Client: How can a small protein grip a helical surface where aromatic rings and greasy side chains lie among positive charges? That is the problem posed by my target, a bacterial zinc ribbon domain-containing protein.

Its sequence is: METCPTCHAALKGEIRCRRCKTDLSRAADTASKAESHRLAAVEAYRSGRYEEMRRHAGRSFSLQRTPKNTPLFACAALLCGDYGLAVKLWKLHTGVRPTDKPFAPKKFPPQSQFP

My starting minibinder, 64 residues long, is: MEEELLKELEKIKKESKIPDSVFNPLSKLSLIMLKEGGDSEEAMKQVIKDFKEMIKILEELEKN

Backbone model:
């Protein structure tokens, strides 16, 4: 992480932003954990372990929703036979694909405790 | 429309390398989305587009 995610100031190798005084160690740690879970989900998919894929994809999504992990979680739900969740996640992905925007009201918003 | 959708999905399956373990759930999801869309020609076109995109995502997972 080379720029502060809050104010975009250069971090110069520090974990505390000099401009906004924000300690970024927690944000960087959360992002790293989300990416680790996303990669574990990909590995689980390649191994045919779809329940494990769902667990890791769900954790990654819950930690930090990204354009990469949202469709991954939808596919994991699909491969586990949870078509209701898969539809919800896929609509979330396609509805906000260009840029992530505030969640528009939907009949059933995503739940954070799917795993 | 259901029969027509399934014919199109089979074409895409032949053009891709996805196994039945992926194609079968994906087909079921596509049928569900078609019915939610009102079982119309417009809904079918959207479902086919989504089907292709999901395949592309899964193929990228295999490569990386």
């Amino acid at each position: 992480m080379e720029t502060c995610p809050t104010c975009h100031a250069a971090l110069k190798g520090e974990i505390r932003c000099r401009r906004c005084k924000t300690d970024l160690s927690r944000a960087a740690d959360t992002a790293s954990k989300a990416e680790s879970h996303r990669l574990a989900a990909v590995e689980a998919y390649r191994s045919g372990r779809y329940e494990e894929m769902r667990r890791h994809a769900g954790r990654s999504f819950s930690l930090q929703r990204t354009p990469k992990n949202t469709p991954l979680f939808a596919c994991a739900a699909l491969l586990c036979g949870d078509y209701g969740l898969a539809v919800k996640l896929w609509k979330l992905h396609t509805g906000v694909r260009p840029t992530d925007k505030p969640f528009a009201p939907k009949k059933f918003p995503p739940q954070s405790q799917f795993p | 429309m259901e029969e027509e959708l399934l014919k199109e999905l089979e074409k895409i399956k032949k053009e891709s390398k996805i196994p039945d373990s992926v194609f079968n759930p994906l087909s079921k999801l596509s049928l569900i989305m078609l019915k939610e869309g009102g079982d119309s020609e417009e809904a079918m076109k959207q479902v086919i587009k989504d089907f292709k995109e999901m395949i592309k995502i899964l193929e990228e997972l295999e490569k990386n």

Consultant: Every structure and binding effect here is inferred by computation rather than observed. In the starting model, the binder's second helix lies against the target's L78 and Y83, while its third runs from the target's W90 toward Y45. Mutations always refer to the binder.

Client: Were the binder to carry P25D, L29D and D50R, how would it fare against the starting design?

Consultant: Likely far worse. Originally P25 and L29 cover the target's L78 and Y83, L29 also reaches A86 and V87, and D50 hydrogen-bonds to the target's W90. The variant has no reliable modelled placement. Burying carboxylates against oily side chains is a plausible cause, though D50R may contribute.

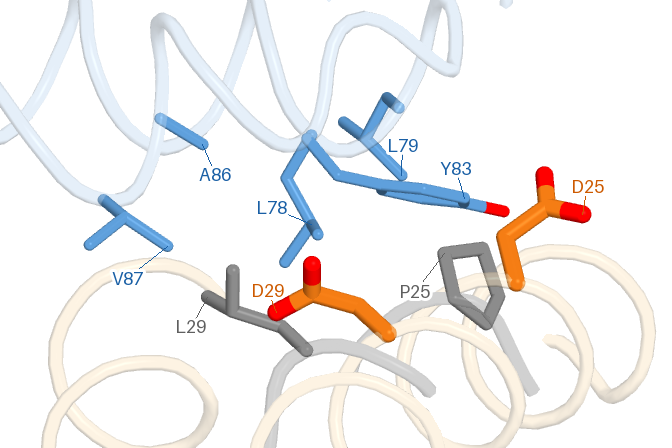
L29D and P25D near the target's L78, Y83, A86 and V87, with old side chains gray, new ones orange and target residues blue. Here and below, any dashes link polar atoms that lie close in one sampled model; the text follows the consensus of the predictions, so the two can differ.

Client: Is binding diminished in the M54F and L58F variant?

Consultant: No, it is predicted to be enhanced. On the third helix, M54 touches the target's W90, and F54 adds C75. L58 touches the target's Y45 and C75, and F58 adds L78 and L79. The binder's I57 also gains C75. The broad rings probably fill this nonpolar surface more completely, though neither is tested alone. Both carry forward in the best design so far.

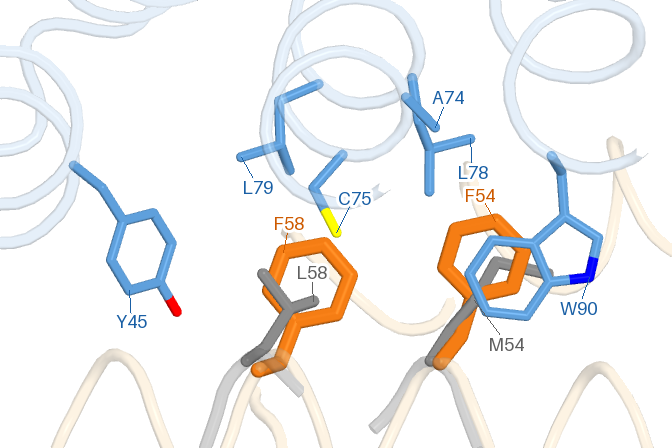
L58F and M54F among the target's Y45, C75, L78, L79 and W90.

Client: Should P25Q, G37L and L61W together be considered a gain-of-binding variant?

Consultant: No, the predicted effect is neutral, so they are not kept. Q25 retains proline's contacts and adds a hydrogen bond to the target's Y83, while position 37 stays clear of the target. L61 rests against the target's V42, Y45 and L72, and tryptophan extends that to M53 and C75. The binder's I57 loses C75, however, so one contact may simply replace another.

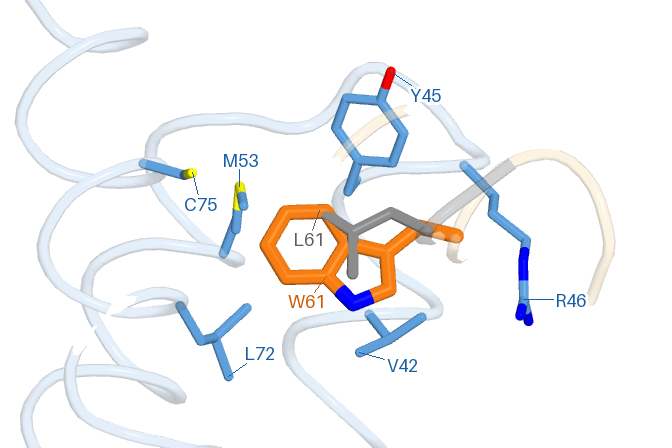
L61W beside the target's V42, Y45, M53, L72 and C75.

Client: What's the binding outcome of V22M, L61Y and K63W?

Consultant: A predicted reduction. The binder shifts, and Y61 leaves the target's V42 and Y45 for K68 and P71, hydrogen-bonding to R38. W63, from the terminal loop, takes over much of the vacated patch. M22 reaches the target's C75, L78 and L79, where valine had little contact. Those gains apparently cannot offset the rearrangement, which separates the binder's D50 and E36 from the target's W90 and K91.

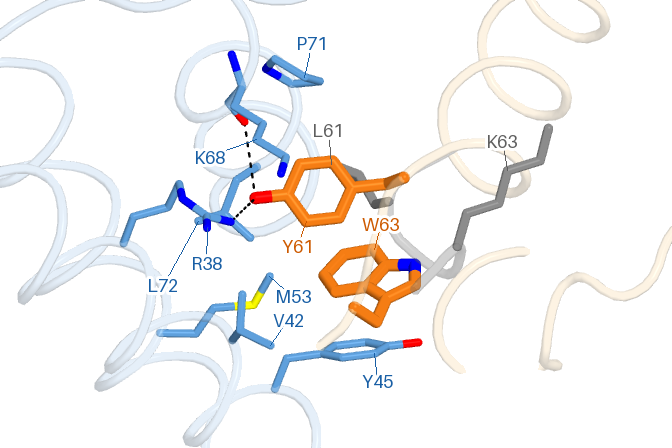
L61Y and K63W near the target's R38, Y45, M53, K68 and L72, with the old binder laid onto the new pose.

Client: True or false: I32R, E53Y and F54R would outperform the best design so far.

Consultant: False, they are expected to underperform. R32 still meets the target's Y83, but Y53 moves from the target's W90 to T94, and R54 keeps W90 while losing C75. The pose shifts, again breaking the D50 hydrogen bond and E36 salt bridge. A charge at 54 may suit this nonpolar spot poorly, but the blame cannot be separated.

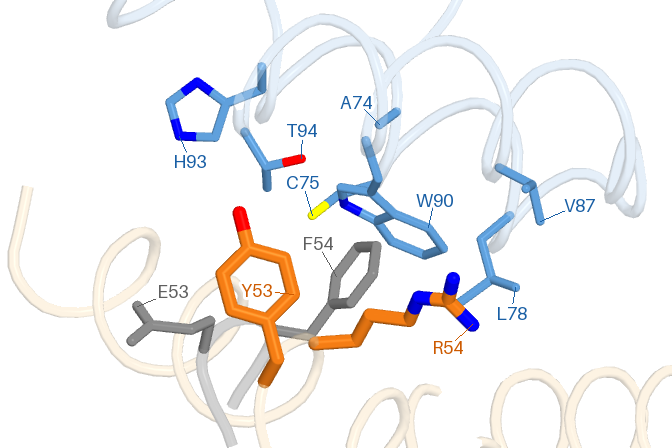
F54R and E53Y near the target's C75, W90 and T94.

Client: How would a binder carrying D50N, F58L and K63L fare?

Consultant: Likely worse than the best design so far. N50 preserves the hydrogen bond to the target's W90. L58 loses the target's L78 and L79, and L63 loses a backbone hydrogen bond to its R46. The binder's F54 picks up A74 and L78, yet I suspect the smaller residue at 58 leaves space poorly filled.

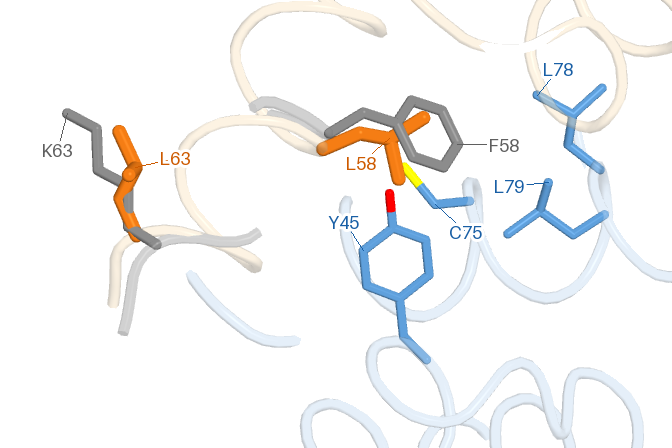
F58L and K63L, with the target's Y45, C75, L78 and L79.

Client: Is binding diminished with M33L, A43W and E53F?

Consultant: Yes, sharply, according to the prediction. L33 settles against the target's V87, which methionine only grazes. F53 touches the target's W90 as glutamate does, and position 43 has no lasting target contact either way. These contacts don't explain the drop.

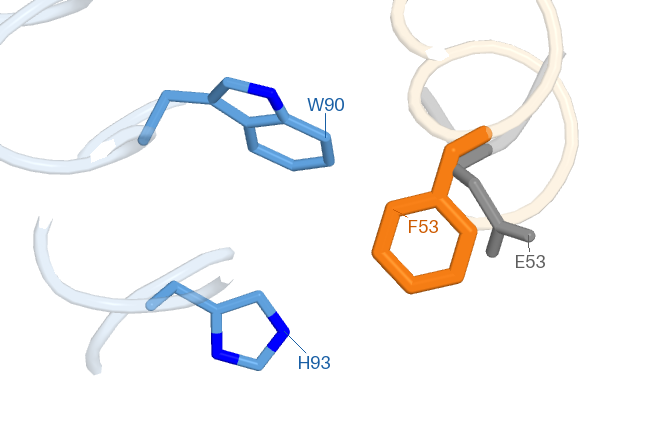
E53F beside the target's W90 and H93.

Client: Would you call G37A, S40T and L61M a gain-of-binding variant?

Consultant: No, computed binding is about level, and they are set aside. Positions 37 and 40 remain off the interface. M61 keeps leucine's nonpolar partners and adds the target's M53 and C75, but loses the backbone hydrogen bond to its R46. As with tryptophan, longer reach brings no evident benefit.

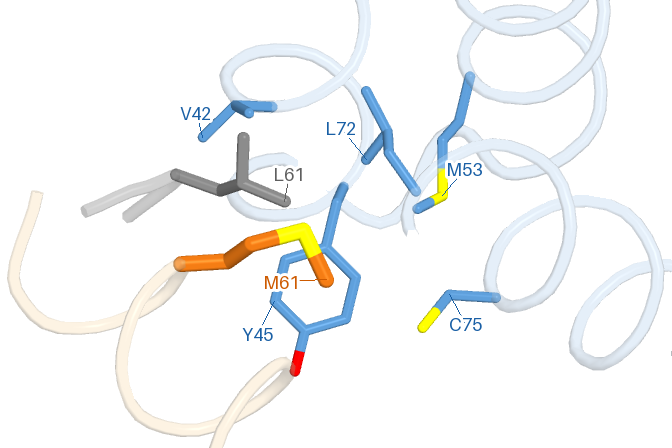
L61M among the target's V42, Y45, M53, L72 and C75.

Client: What comes of L29K, E42D and K63R?

Consultant: A large predicted reduction. K29 gives up the target's A86 and V87 and hydrogen-bonds to the backbone of its G81. R63 loses the target's R46, and position 42 makes no steady contact before or after. The D50 hydrogen bond and E36 salt bridge also go. As with aspartate, a charge at 29 seems ill suited to leucine's greasy seat.

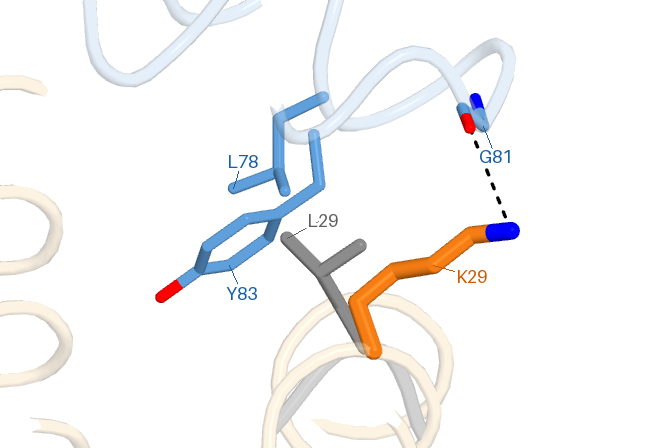
L29K near the target's L78, G81 and Y83, with the old binder laid onto the new pose.

Client: True or false: I57W with F58L would beat the best design so far.

Consultant: False, it is predicted to fall far short. I57 fits between the target's P71, C75 and W90, whereas tryptophan retains only P71. L58 again loses the target's L78 and L79. The binder's L29 also parts from Y83, and its D50 from W90. The indole may be too bulky here, compounding the lost ring at 58.

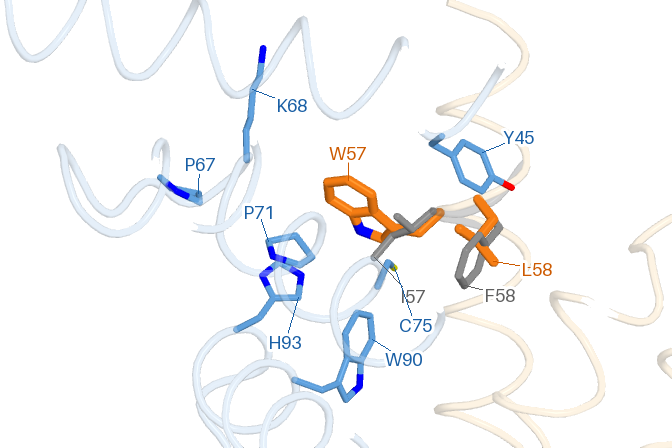
I57W and F58L near the target's Y45, P71, C75 and W90.

Client: Were the binder to carry I32V, M33E and D50E, how would it compare?

Consultant: Likely worse. The shorter V32 no longer reaches the target's Y83, and E33 only brushes its V87. E50 still touches the target's W90 but loses the hydrogen bond, perhaps because the extra carbon misplaces the carboxylate. The E36 salt bridge disappears too, so several small losses may add up.

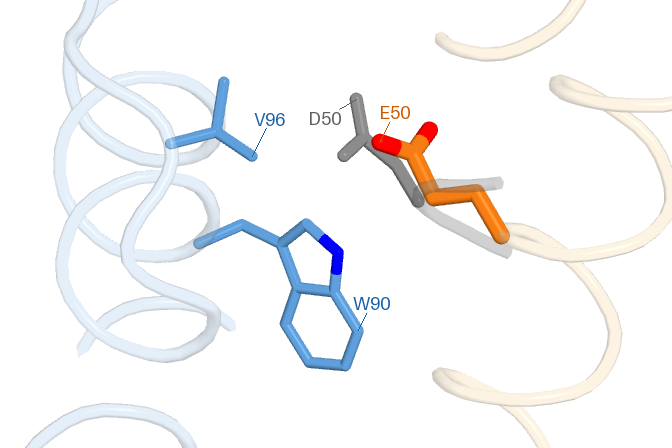
D50E beside the target's W90 and V96.

Client: Do E36Y and E53L diminish binding?

Consultant: No, it is undiminished in the prediction, though without a gain they are not kept. Y36 forfeits the salt bridge to the target's K91, L53 maintains contact with its W90, and the binder's F54 gains L78. The bridge therefore looks dispensable, unless the other changes compensate. Exposed ion pairs often contribute little because water competes for both charges.

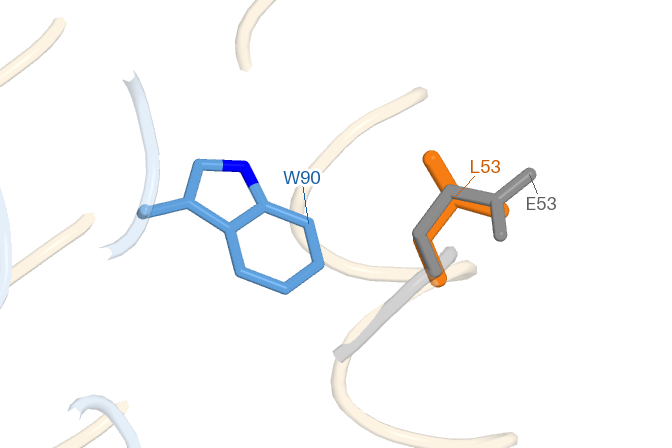
E53L against the target's W90.

Client: Should I55V, E59Q and E62A count as a gain-of-binding variant?

Consultant: Yes, it is predicted to gain binding. Positions 55 and 59, on the third helix, have no steady target contact before or after. E62 leans on and hydrogen-bonds to the target's Y45, whereas alanine only skims Y45 and R46. The contacts don't account for the gain. Less negative charge or alanine's preference for helices might help, but that is conjecture. All three carry forward in the best design so far.

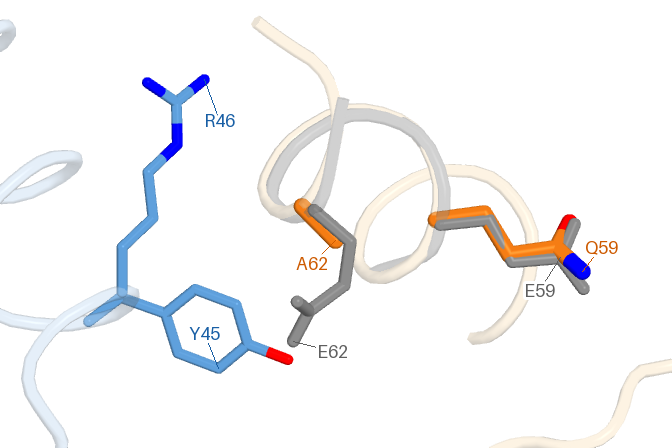
E62A and E59Q near the target's Y45 and R46.

Client: What's the binding outcome of S21M and L61M?

Consultant: No meaningful shift is predicted, so neither is kept. M21, on the second helix, rests against the target's Y50, which serine scarcely reaches. M61 again adds the target's M53 and C75, this time retaining the backbone bond to R46. Leucine apparently fills that patch well enough.

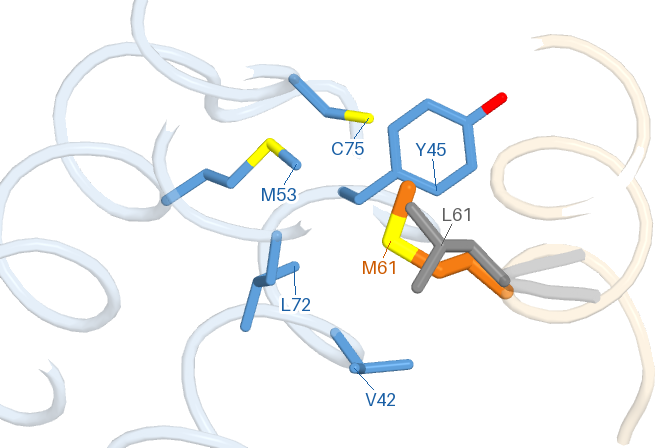
L61M with the target's V42, Y45, M53, L72 and C75.

Client: True or false: L29H, F54P and F58L would outperform the best design so far.

Consultant: False, they are expected to underperform badly. H29 loses the target's A86 and V87, P54 trades its C75 for L78, and L58 loses L78. The D50 hydrogen bond to the target's W90 also breaks. Histidine is more polar than leucine and proline tends to disrupt a helix, so both binding helices may suffer.

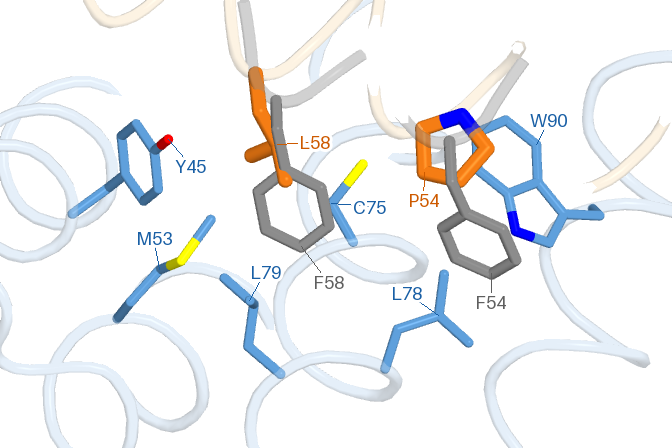
F58L and F54P near the target's Y45, C75, L78 and W90, with the old binder laid onto the new pose.

Client: How would the binder fare with L26F, I57Q and K63I?

Consultant: Likely far worse. Beforehand, L26 touches the target's L78, I57 sits among its P71, C75 and W90, and K63's backbone bonds to its R46. The variant cannot be placed with confidence, so its new contacts are unknown. A polar amide in isoleucine's nonpolar niche is one possible cause, and crowding at 26 another.

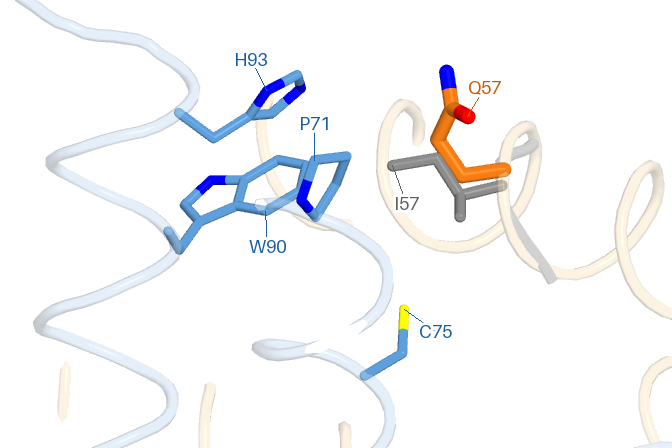
I57Q near the target's P71, C75 and W90, with the variant laid onto the earlier design's pose.

Client: Is binding diminished by L26S, F58L and K63A?

Consultant: Yes, the predicted loss is large. S26 keeps only faint contact with the target's L78. L58 loses L78 and L79, although its backbone bonds to the target's Y45. A63 loses the backbone bond to the target's R46, while the binder's N64 gains one. Withdrawing two nonpolar side chains from L78 plausibly does the harm.

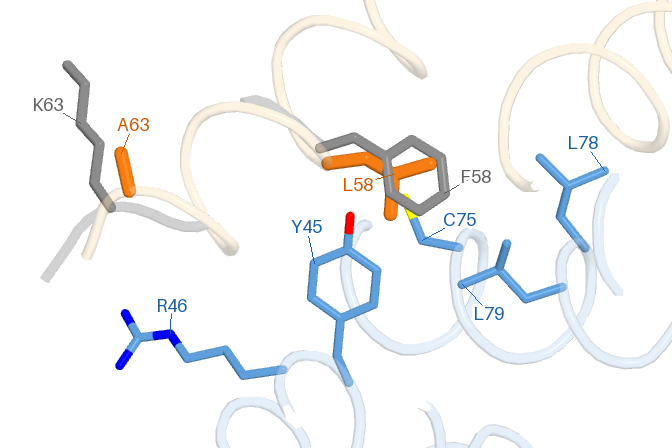
F58L and K63A near the target's Y45, R46, C75, L78 and L79.

Client: Which design comes out best overall?

Consultant: The one carrying M54F, I55V, L58F, E59Q and E62A. It is predicted to bind far better than the start, with a confidently modelled interface.

Its sequence is: MEEELLKELEKIKKESKIPDSVFNPLSKLSLIMLKEGGDSEEAMKQVIKDFKEFVKIFQELAKN

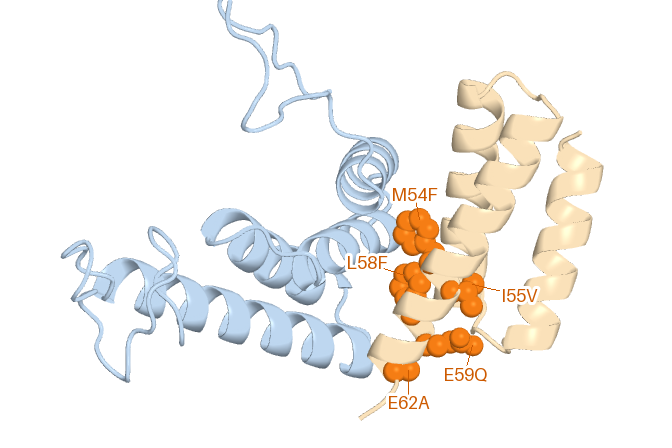
The whole final complex, with the target pale blue, the binder pale orange and side chains that differ from the start as orange spheres.

Client: What does this target want from a binder?

Consultant: The predictions favor continuous nonpolar coverage. On the binder's third helix, that means phenylalanines at 54 and 58 spanning the target's W90, C75, L78, L79 and Y45, with a compact isoleucine at 57. Leucine suffices at 61, where methionine and tryptophan appear tolerated. On the second helix, they favor leucines at 26 and 29 and isoleucine at 32, covering the target's L78 and Y83.

Among polar contacts, the hydrogen bond from the binder's D50 to the target's W90 seems worth preserving, since many weaker variants lose it. The E36 salt bridge looks less important, and V55, Q59 and A62 are favored as a group despite little contact.

The predictions argue against charged or polar residues at 29, arginine or proline at 54, tryptophan or glutamine at 57, a return to leucine at 58, and changes that shift the pose. Because the mutations come in groups, each of these single-position preferences remains an inference.